# Designing a nanobody against an Enterococcus DUF961 protein

The target is a DUF961 domain-containing protein from Enterococcus.

Target sequence: MDYLKLKPKETFGTLSFVGKPIKGAEYMQGSGQDRKHVGNYVRMLSSRQAETLEFIVDPRINLSEFKFGDVVTIEDVKAEPMVEATRNGAIKGWRLFVQSIKKGNA

Starting nanobody, numbered sequentially along its chain: EVQLVESGGGLVQPGGSLTLSCAASGSIFSIDLMAWYRQAPGKKRELVAGIFSDGYIDYMDSVKGRFTISRDNAKNSVYLQMNSLRAEDTAVYYCAAFGDYSSGRGYWGQGTLVTVSS

Backbone model:
Amino acid sequence: MDYLKLKPKETFGTLSFVGKPIKGAEYMQGSGQDRKHVGNYVRMLSSRQAETLEFIVDPRINLSEFKFGDVVTIEDVKAEPMVEATRNGAIKGWRLFVQSIKKGNA
Amino acid sequence: EVQLVESGGGLVQPGGSLTLSCAASGSIFSIDLMAWYRQAPGKKRELVAGIFSDGYIDYMDSVKGRFTISRDNAKNSVYLQMNSLRAEDTAVYYCAAFGDYSSGRGYWGQGTLVTVSS
């Protein structure tokens, strides 16, 4: 799996926890009997980009500790390109994997 | 491209109620999150409530059970029903709209003042 390592504060600025998606909260990889639960989707609001973002966090991270509006810090962010097969490998977006998330103090 | 106009602020006694309104106009189809923020004098602006385009709603803990966010798509409007108001709810309330990462920048209204005082 090819991905880029991002510097979260320089890329996103301040992040606020704003919840989980209603549908499709689990990110799965593989097919058939090889499907694995690799992460959970989390919605955040980026101050620098002034937009909502979806991150895929390690499923062992206890998201119930986070409340709506909490300022958070994330570490070890990896961006995997989402490539559209019919556009000669053109990147259509990014999957953002996060290995560590903590409450921040603003 | 998006304009947000808040209304409904005012002076109210503790325990009272107010309804805030936020009317949206312009290129509203790319908006993913409509939210209410508030800012008390000398304090940081804080996220109070949000309603996502998929219908998900959430609130900061201190207002849960007292505040209700809702949306009227026919009027392109978002509302904040504030019940059981407390002195600590005194602030300027701002409506905000945010797109996803592909849709551009967020938008802010001018603010409407809510004062809770006996």
């Amino acid at each position: 799996m090819d991905y880029l390592k991002l510097k979260p504060k320089e890329t996103f600025g301040t992040l606020s926890f704003v919840g989980k998606p209603i549908k499709g909260a689990e990110y799965m990889q593989g097919s058939g009997q090889d499907r694995k639960h690799v992460g959970n989707y989390v919605r955040m609001l980026s101050s620098r980009q002034a937009e909502t973002l979806e991150f895929i966090v390690d499923p062992r991270i206890n998201l119930s500790e986070f409340k709506f509006g909490d300022v958070v810090t994330i570490e070890d962010v990896k961006a995997e390109p989402m490539v559209e097969a019919t556009r000669n490998g053109a990147i259509k977006g990014w999957r953002l994997f996060v290995q560590s998330i903590k409450k921040g103090n603003a | 491209e998006v304009q947000l106009v808040e209304s409904g602020g005012g002076l109210v006694q503790p325990g009272g109620s107010l309804t805030l309104s936020c009317a949206a106009s312009g290129s509203i189809f790319s908006i993913d999150l409509m939210a209410w923020y508030r800012q008390a004098p000398g304090k940081k602006r804080e996220l109070v409530a949000g309603i996502f385009s998929d219908g998900y709603i959430d609130y900061m803990d201190s207002v849960k059970g007292r505040f209700t966010i809702s949306r009227d798509n026919a009027k392109n409007s978002v509302y904040l029903q504030m019940n059981s108001l407390r002195a600590e709810d005194t602030a300027v309330y701002y409506c905000a709209a945010f797109g996803d990462y592909s849709s551009g920048r967020g938008y802010w209204g001018q603010g409407t003042l809510v004062t809770v005082s006996s």

All structures and effects on binding here are computed predictions, plausible guesses rather than measurements.

## D58F and D100W

With D58F in CDR2 and D100W in CDR3, the binder is expected to bind less tightly than the starting design. Both changes trade a negative charge for an aromatic ring. Neither design can be placed reliably on the target, so contacts offer no explanation. The starting design remains the template, the best design so far and the parent of the next mutant.

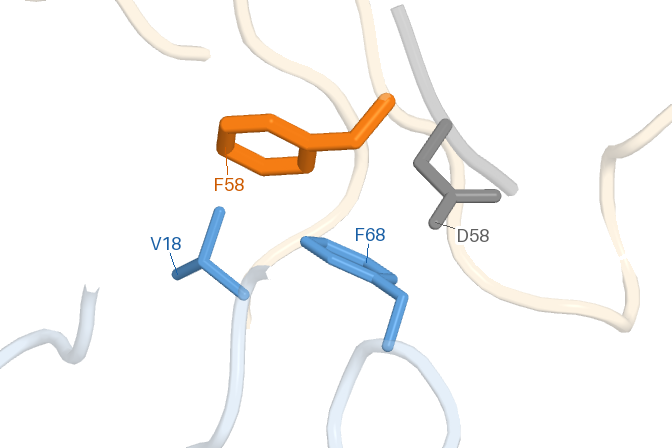
D58F near target Val18 and Phe68, with the old side chain gray, the new one orange and target residues blue. Each close-up shows one of several predicted models, with close polar atoms joined by dashes; only those that persist from model to model count as bonds in the text.

## F52M and D100S

The interface formed with F52M and D100S is likely worse than the template's. A flexible methionine replaces a ring in CDR2, and a small neutral serine replaces the CDR3 aspartate. The binder's position is still uncertain, and neither change can be blamed alone. Both are dropped.

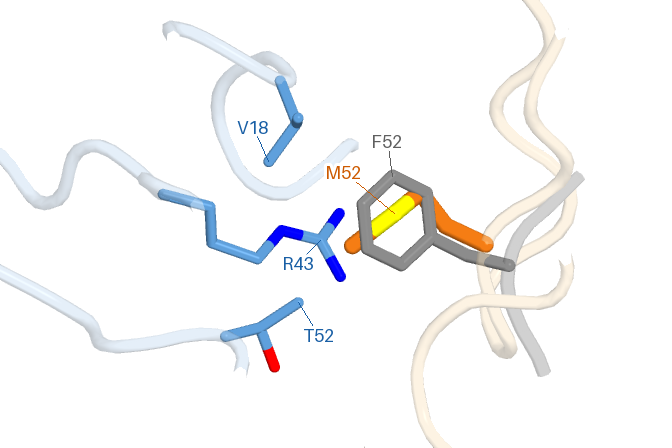
F52M beside target Val18, Arg43 and Thr52.

## F52T and G104L

For the binder carrying F52T and G104L, association is predicted to be disfavored relative to the template. Threonine offers less nonpolar surface than phenylalanine, while leucine adds bulk and restricts the CDR3 backbone. Without a dependable complex we cannot tell which matters, and the template stays.

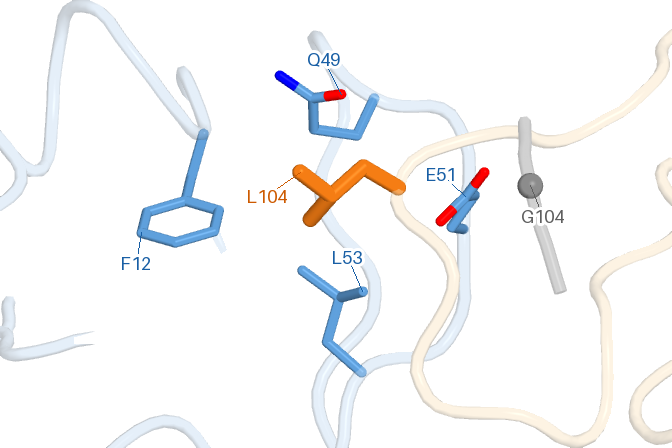
G104L near target Phe12, Gln49, Glu51 and Leu53, with the old binder laid onto the new pose.

## D100P

The D100P change is predicted to boost affinity. A credible binding arrangement now emerges, although binder Pro100 only grazes target Glu51 and Thr52. Proline may help by holding CDR3 in a suitable shape, or by removing a negative charge near that glutamate. This mutant becomes the template.

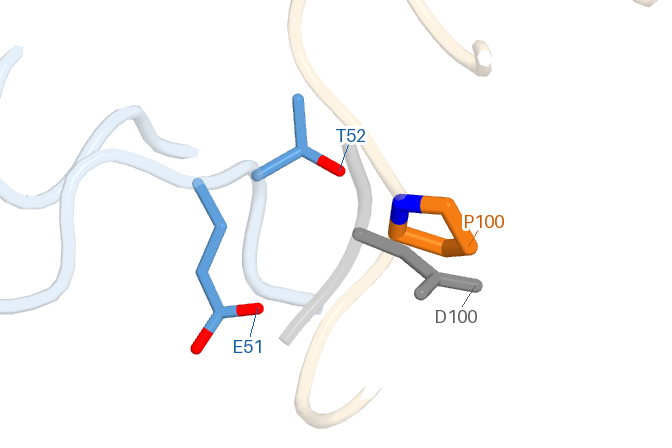
D100P beside target Glu51 and Thr52.

## D54Y

Next comes D54Y, which is modelled as a far looser binder than the template. In CDR2, Asp54 forms a salt bridge with target Arg43, lies against target Ile22 and hydrogen-bonds to its backbone. Tyrosine is bulky and uncharged, so it probably cannot fill these roles, and the binder's placement becomes unreliable. Asp54 stays.

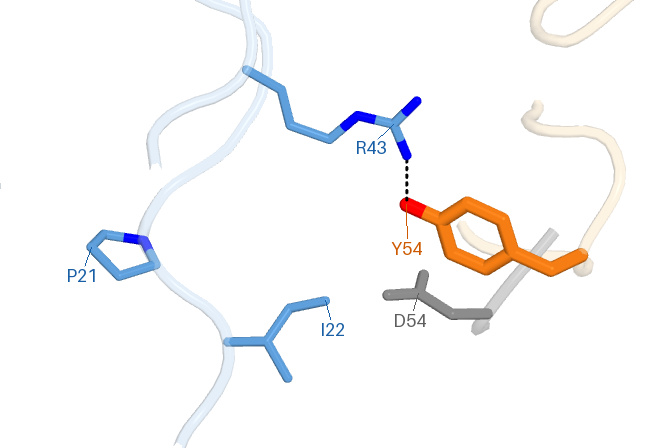
D54Y beside target Pro21, Ile22 and Arg43.

## D32Q and Y101V

With D32Q and Y101V, the binder is expected to bind much less tightly. In the template, Asp32 of CDR1 hydrogen-bonds to target Thr52, and Tyr101 of CDR3 pairs backbone to backbone with the same residue. The mutant has no well-defined position. The longer glutamine may fit poorly, or the loop may miss its aromatic ring; neither change is kept.

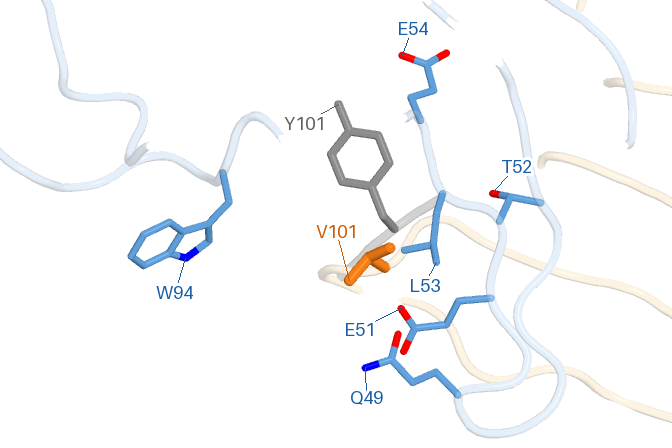
Y101V among target Gln49, Glu51, Thr52, Leu53 and Trp94.

## F52I and Y56D

The interface with F52I and Y56D is likely far worse than the template's. Binder Phe52 rests against target Val18, Arg43 and Thr52, while binder Tyr56 covers target Gly19 and Ile22. With both rings gone, the complex is no longer predicted with confidence. Lost packing surface is a plausible cause, and both aromatics are retained.

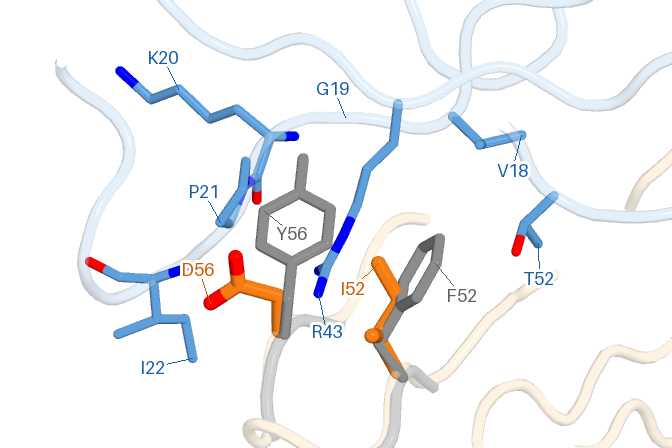
Y56D and F52I laid onto the earlier design's pose, near target Val18, Gly19, Ile22, Arg43 and Thr52.

## D58N

For the binder carrying D58N, computed association is less favorable than for the template. Binder Asp58 lies against target Phe68. Asparagine keeps nearly the same shape without the charge, yet the binding arrangement becomes uncertain. Contact with a phenyl ring does not explain this preference for aspartate, which remains in place.

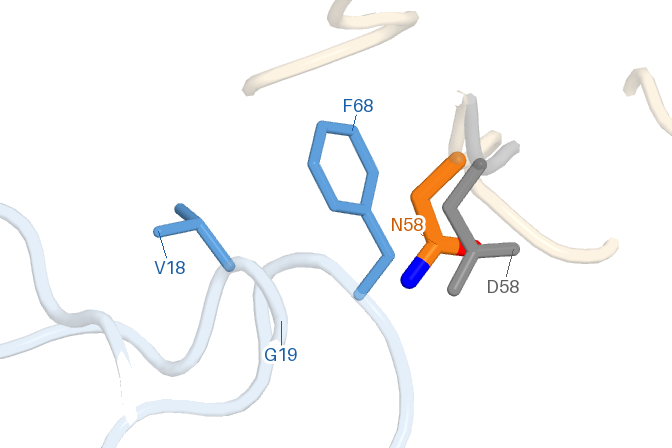
D58N near target Val18, Gly19 and Phe68.

## S102G

The S102G change is expected to raise affinity. This CDR3 position hydrogen-bonds to target Glu51 through its backbone, and glycine does so too. Elsewhere, binder Asp32, Leu47 and Tyr101 gain packing against target Thr52, Gly69 and Phe12, respectively. Binder Asp54 loses its hydrogen bond to target Ile22, and binder Tyr56 leaves target Gly19. Glycine's backbone freedom may let the interface settle differently. S102G joins D100P in the template.

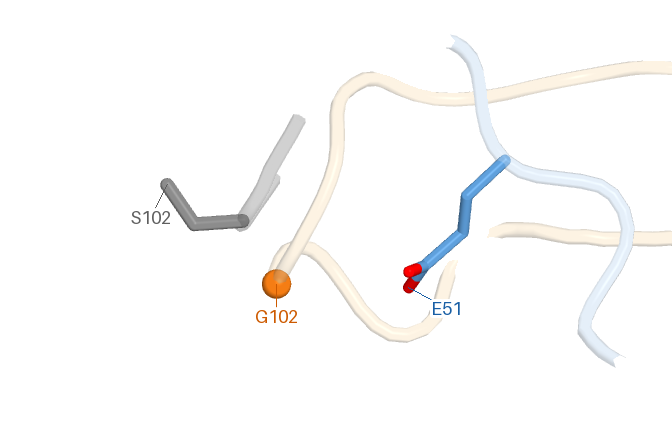
S102G beside target Glu51.

## G50L

Here the change is G50L, and the result is predicted to be a looser binder than the template. Gly50 of CDR2 only brushes target Phe68, whereas leucine presses against both it and target Val18. Binder Met60 also reaches that ring.

However, binder Phe52 loses target Val18, binder Asp61 loses target Lys67, and binder Gly99 gives up a backbone hydrogen bond to target Thr52. The added bulk seems to win contacts at its neighbors' expense, so Gly50 stays.

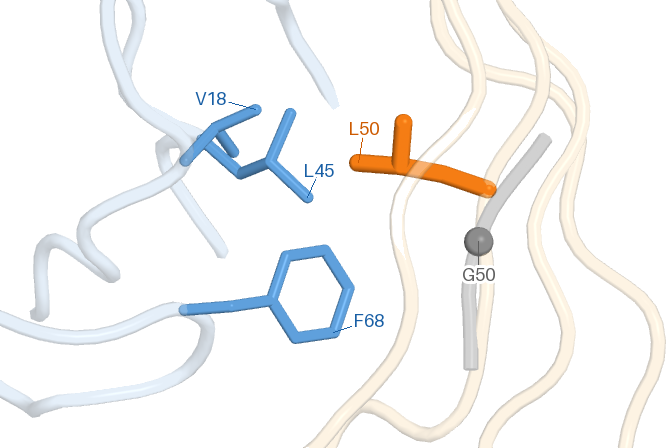
G50L among target Val18, Leu45 and Phe68.

## D58L and G99E

With D58L and G99E, binding is expected to be much weaker. Binder Asp58 sits against target Phe68, and Gly99 of CDR3 pairs its backbone with that of target Thr52. The mutant cannot be positioned reliably. A charged side chain might disturb this close pairing, but D58N suggests that losing the aspartate can also be costly. Both changes are discarded.

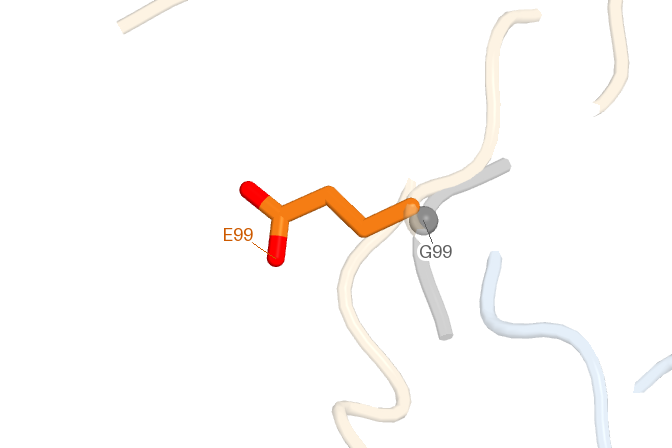
G99E laid onto the earlier design's pose, with no target residue close enough to be drawn.

## Y101V and S103Y

Y101V with S103Y gives an interface that is likely poorer than the template's. Binder Val101 keeps the backbone bond to target Thr52 and the packing against Leu53, but exchanges target Phe12 for Glu51. Binder Ser103 has a backbone hydrogen bond to target Glu51, whereas Tyr103 finds no lasting partner.

Binder Phe98 and Gly102 also lose contacts with that glutamate, and binder Asp32 loses its packing against target Thr52. These losses apparently outweigh new contacts from binder Tyr56 to target Gly19 and binder Gly106 to target Ala50. The template is unchanged.

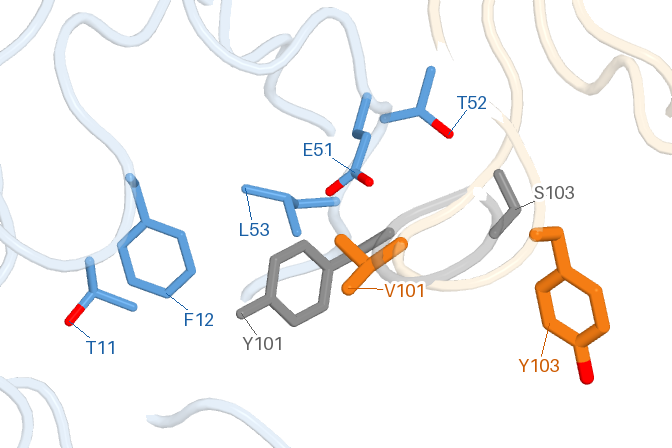
Y101V and S103Y near target Thr11, Phe12, Glu51, Thr52 and Leu53.

## L33F and Y101W

For the binder carrying L33F and Y101W, predicted association is favored over the template. In CDR1, Phe33 keeps leucine's contacts with target Leu45 and Thr52 and adds Phe68. Binder Trp101 preserves the backbone bond to target Thr52 and the packing against Leu53, and meets target Trp94 and Leu96 in place of Phe12.

Binder Asp54 regains its hydrogen bond to target Ile22, while binder Asp61 loses packing against target Lys67. The larger rings probably bury more hydrophobic surface, though neither earns the credit alone. Both enter the template.

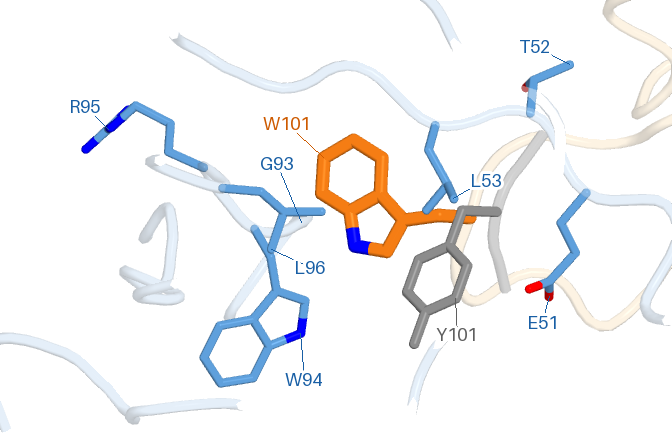
Y101W among target Glu51, Thr52, Leu53, Trp94 and Leu96.

## D32N and S103R

Together, D32N and S103R are predicted to improve affinity. Binder Asn32 hydrogen-bonds to and rests against target Thr52 just as aspartate does, so that contact needs no charge. Binder position 103 stays peripheral, skimming target Glu51 as serine and target Lys92 as arginine.

Binder Gly106 gains backbone pairing with target Gln49 and Ala50, while binder Phe33 loses target Phe68 and binder Gly104 loses a backbone bond to target Glu51. The new pairing may explain the benefit, but it cannot be assigned to either change. Both are carried forward.

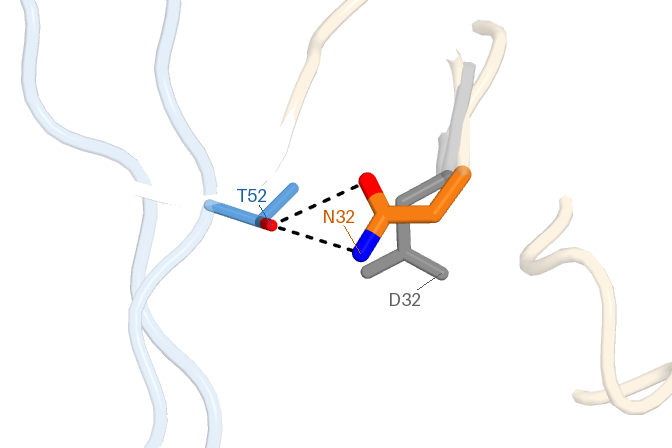
D32N beside target Thr52.

## G106V

We turn to G106V, which is computed to be a far looser binder than the template. In CDR3, valine keeps glycine's backbone bond to target Ala50 and adds packing there, but loses the bond to target Gln49. A branched side chain may forbid the backbone shape needed to reach both. Gly106 is retained.

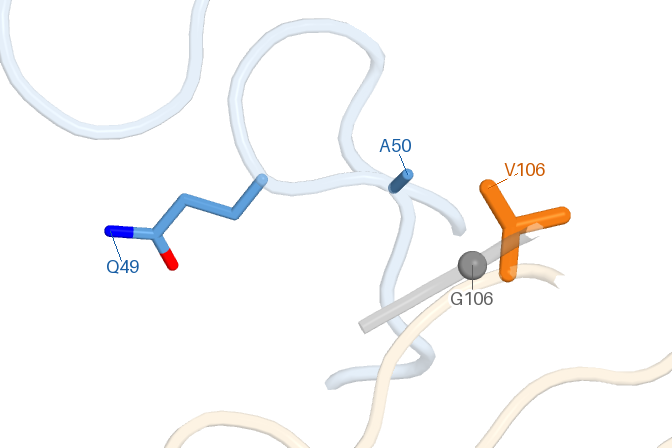
G106V beside target Gln49 and Ala50.

## D54W

With D54W, the binder is expected to hold the target far less tightly. Tryptophan cannot replace the salt bridge from binder Asp54 to target Arg43, and it is poorly suited to the aspartate's bond with the target Ile22 backbone. As with tyrosine, no trustworthy complex emerges, and the template stands.

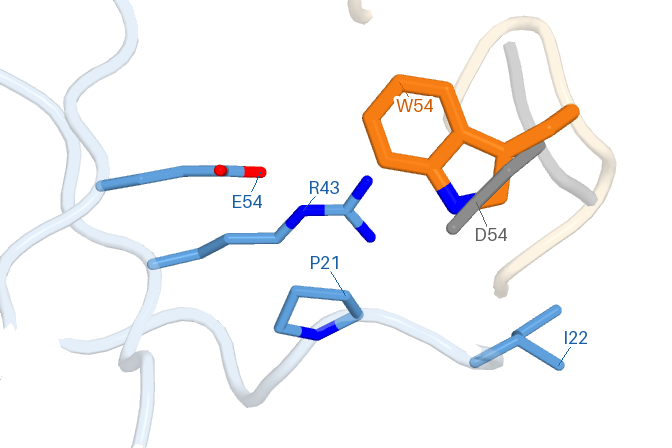
D54W laid onto the earlier design's pose, near target Pro21, Ile22, Arg43 and Glu54.

## D54G

The interface with D54G is likely much worse than the template's. Glycine removes the side chain that engages target Ile22 and Arg43, and the binder's placement is again unresolved. Excess bulk therefore cannot account for every result at this position; the missing carboxylate is the likelier common cause. Asp54 is kept.

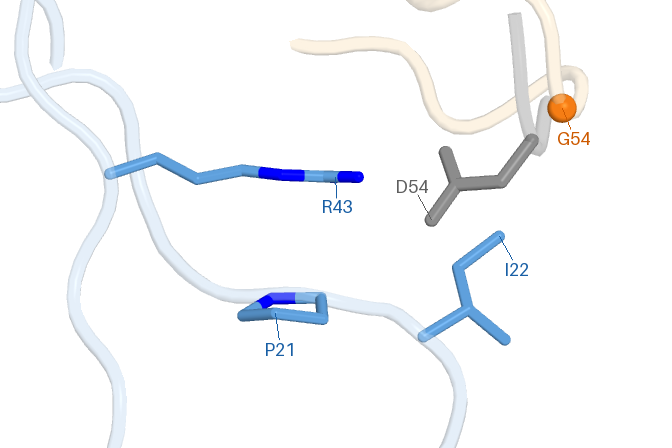
D54G laid onto the earlier design's pose, near target Pro21, Ile22 and Arg43.

## D54G and Y56R

For the binder carrying D54G and Y56R, association is predicted to be strongly disfavored relative to the template. Besides losing the salt bridge, it replaces the ring over target Gly19 and Ile22 with a positive side chain, and its position is uncertain. D54G is already very damaging alone, so we can say only that arginine does not rescue it. Neither change is adopted.

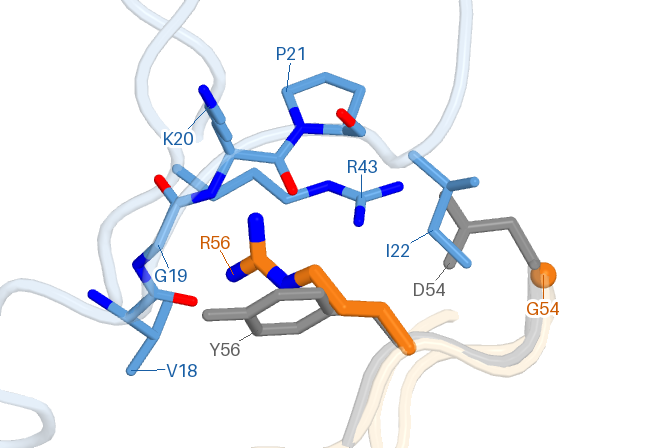
Y56R and D54G laid onto the earlier design's pose, near target Gly19, Lys20, Ile22 and Arg43.

## The resulting design

The best design carries D32N, L33F, D100P, Y101W, S102G and S103R. It is predicted to bind far better than the starting nanobody, with moderate confidence in the modelled interface.

Final sequence: EVQLVESGGGLVQPGGSLTLSCAASGSIFSINFMAWYRQAPGKKRELVAGIFSDGYIDYMDSVKGRFTISRDNAKNSVYLQMNSLRAEDTAVYYCAAFGPWGRGRGYWGQGTLVTVSS

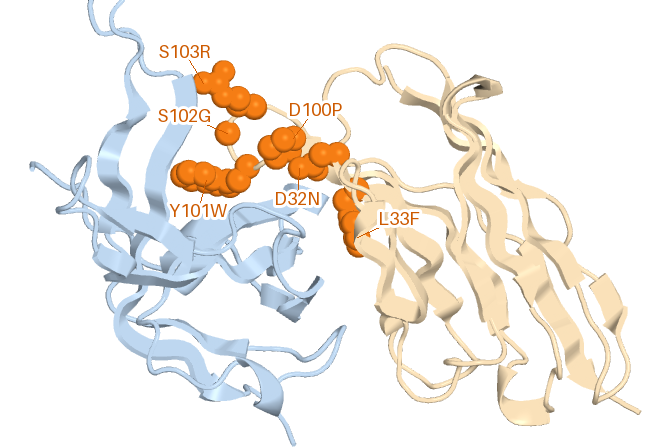
The whole final complex, with the target pale blue, the binder pale orange and side chains that differ from the start as orange spheres.

## What this target wants from a binder

The predictions favor a CDR3 that pairs its backbone with target Gln49, Ala50 and Thr52, through binder Gly99, Trp101 and Gly106. Proline at binder position 100 and glycines at 102 and 106 appear to support that shape. A large aromatic seems to suit position 101, where the final tryptophan meets hydrophobic target residues Phe12, Leu53, Trp94 and Leu96. Binder Phe33 and Phe98 cover target Leu45 and Thr52, and a short polar side chain at binder position 32 hydrogen-bonds to that threonine.

In CDR2, the clearest predicted preference is for Asp54, facing target Arg43 and the Ile22 backbone, flanked by the binder's aromatic Phe52 and Tyr56. Binder Asp58 and framework Leu47 lie against target Phe68, and in the final model framework Asp61 forms a salt bridge with target Lys67.

The predictions argue against replacing binder Asp54, neutralizing Asp58, or adding bulk at Gly50 or Gly106. They also discourage replacing Gly99 or removing the rings at binder positions 52, 56 and 101, although that evidence comes only from paired changes.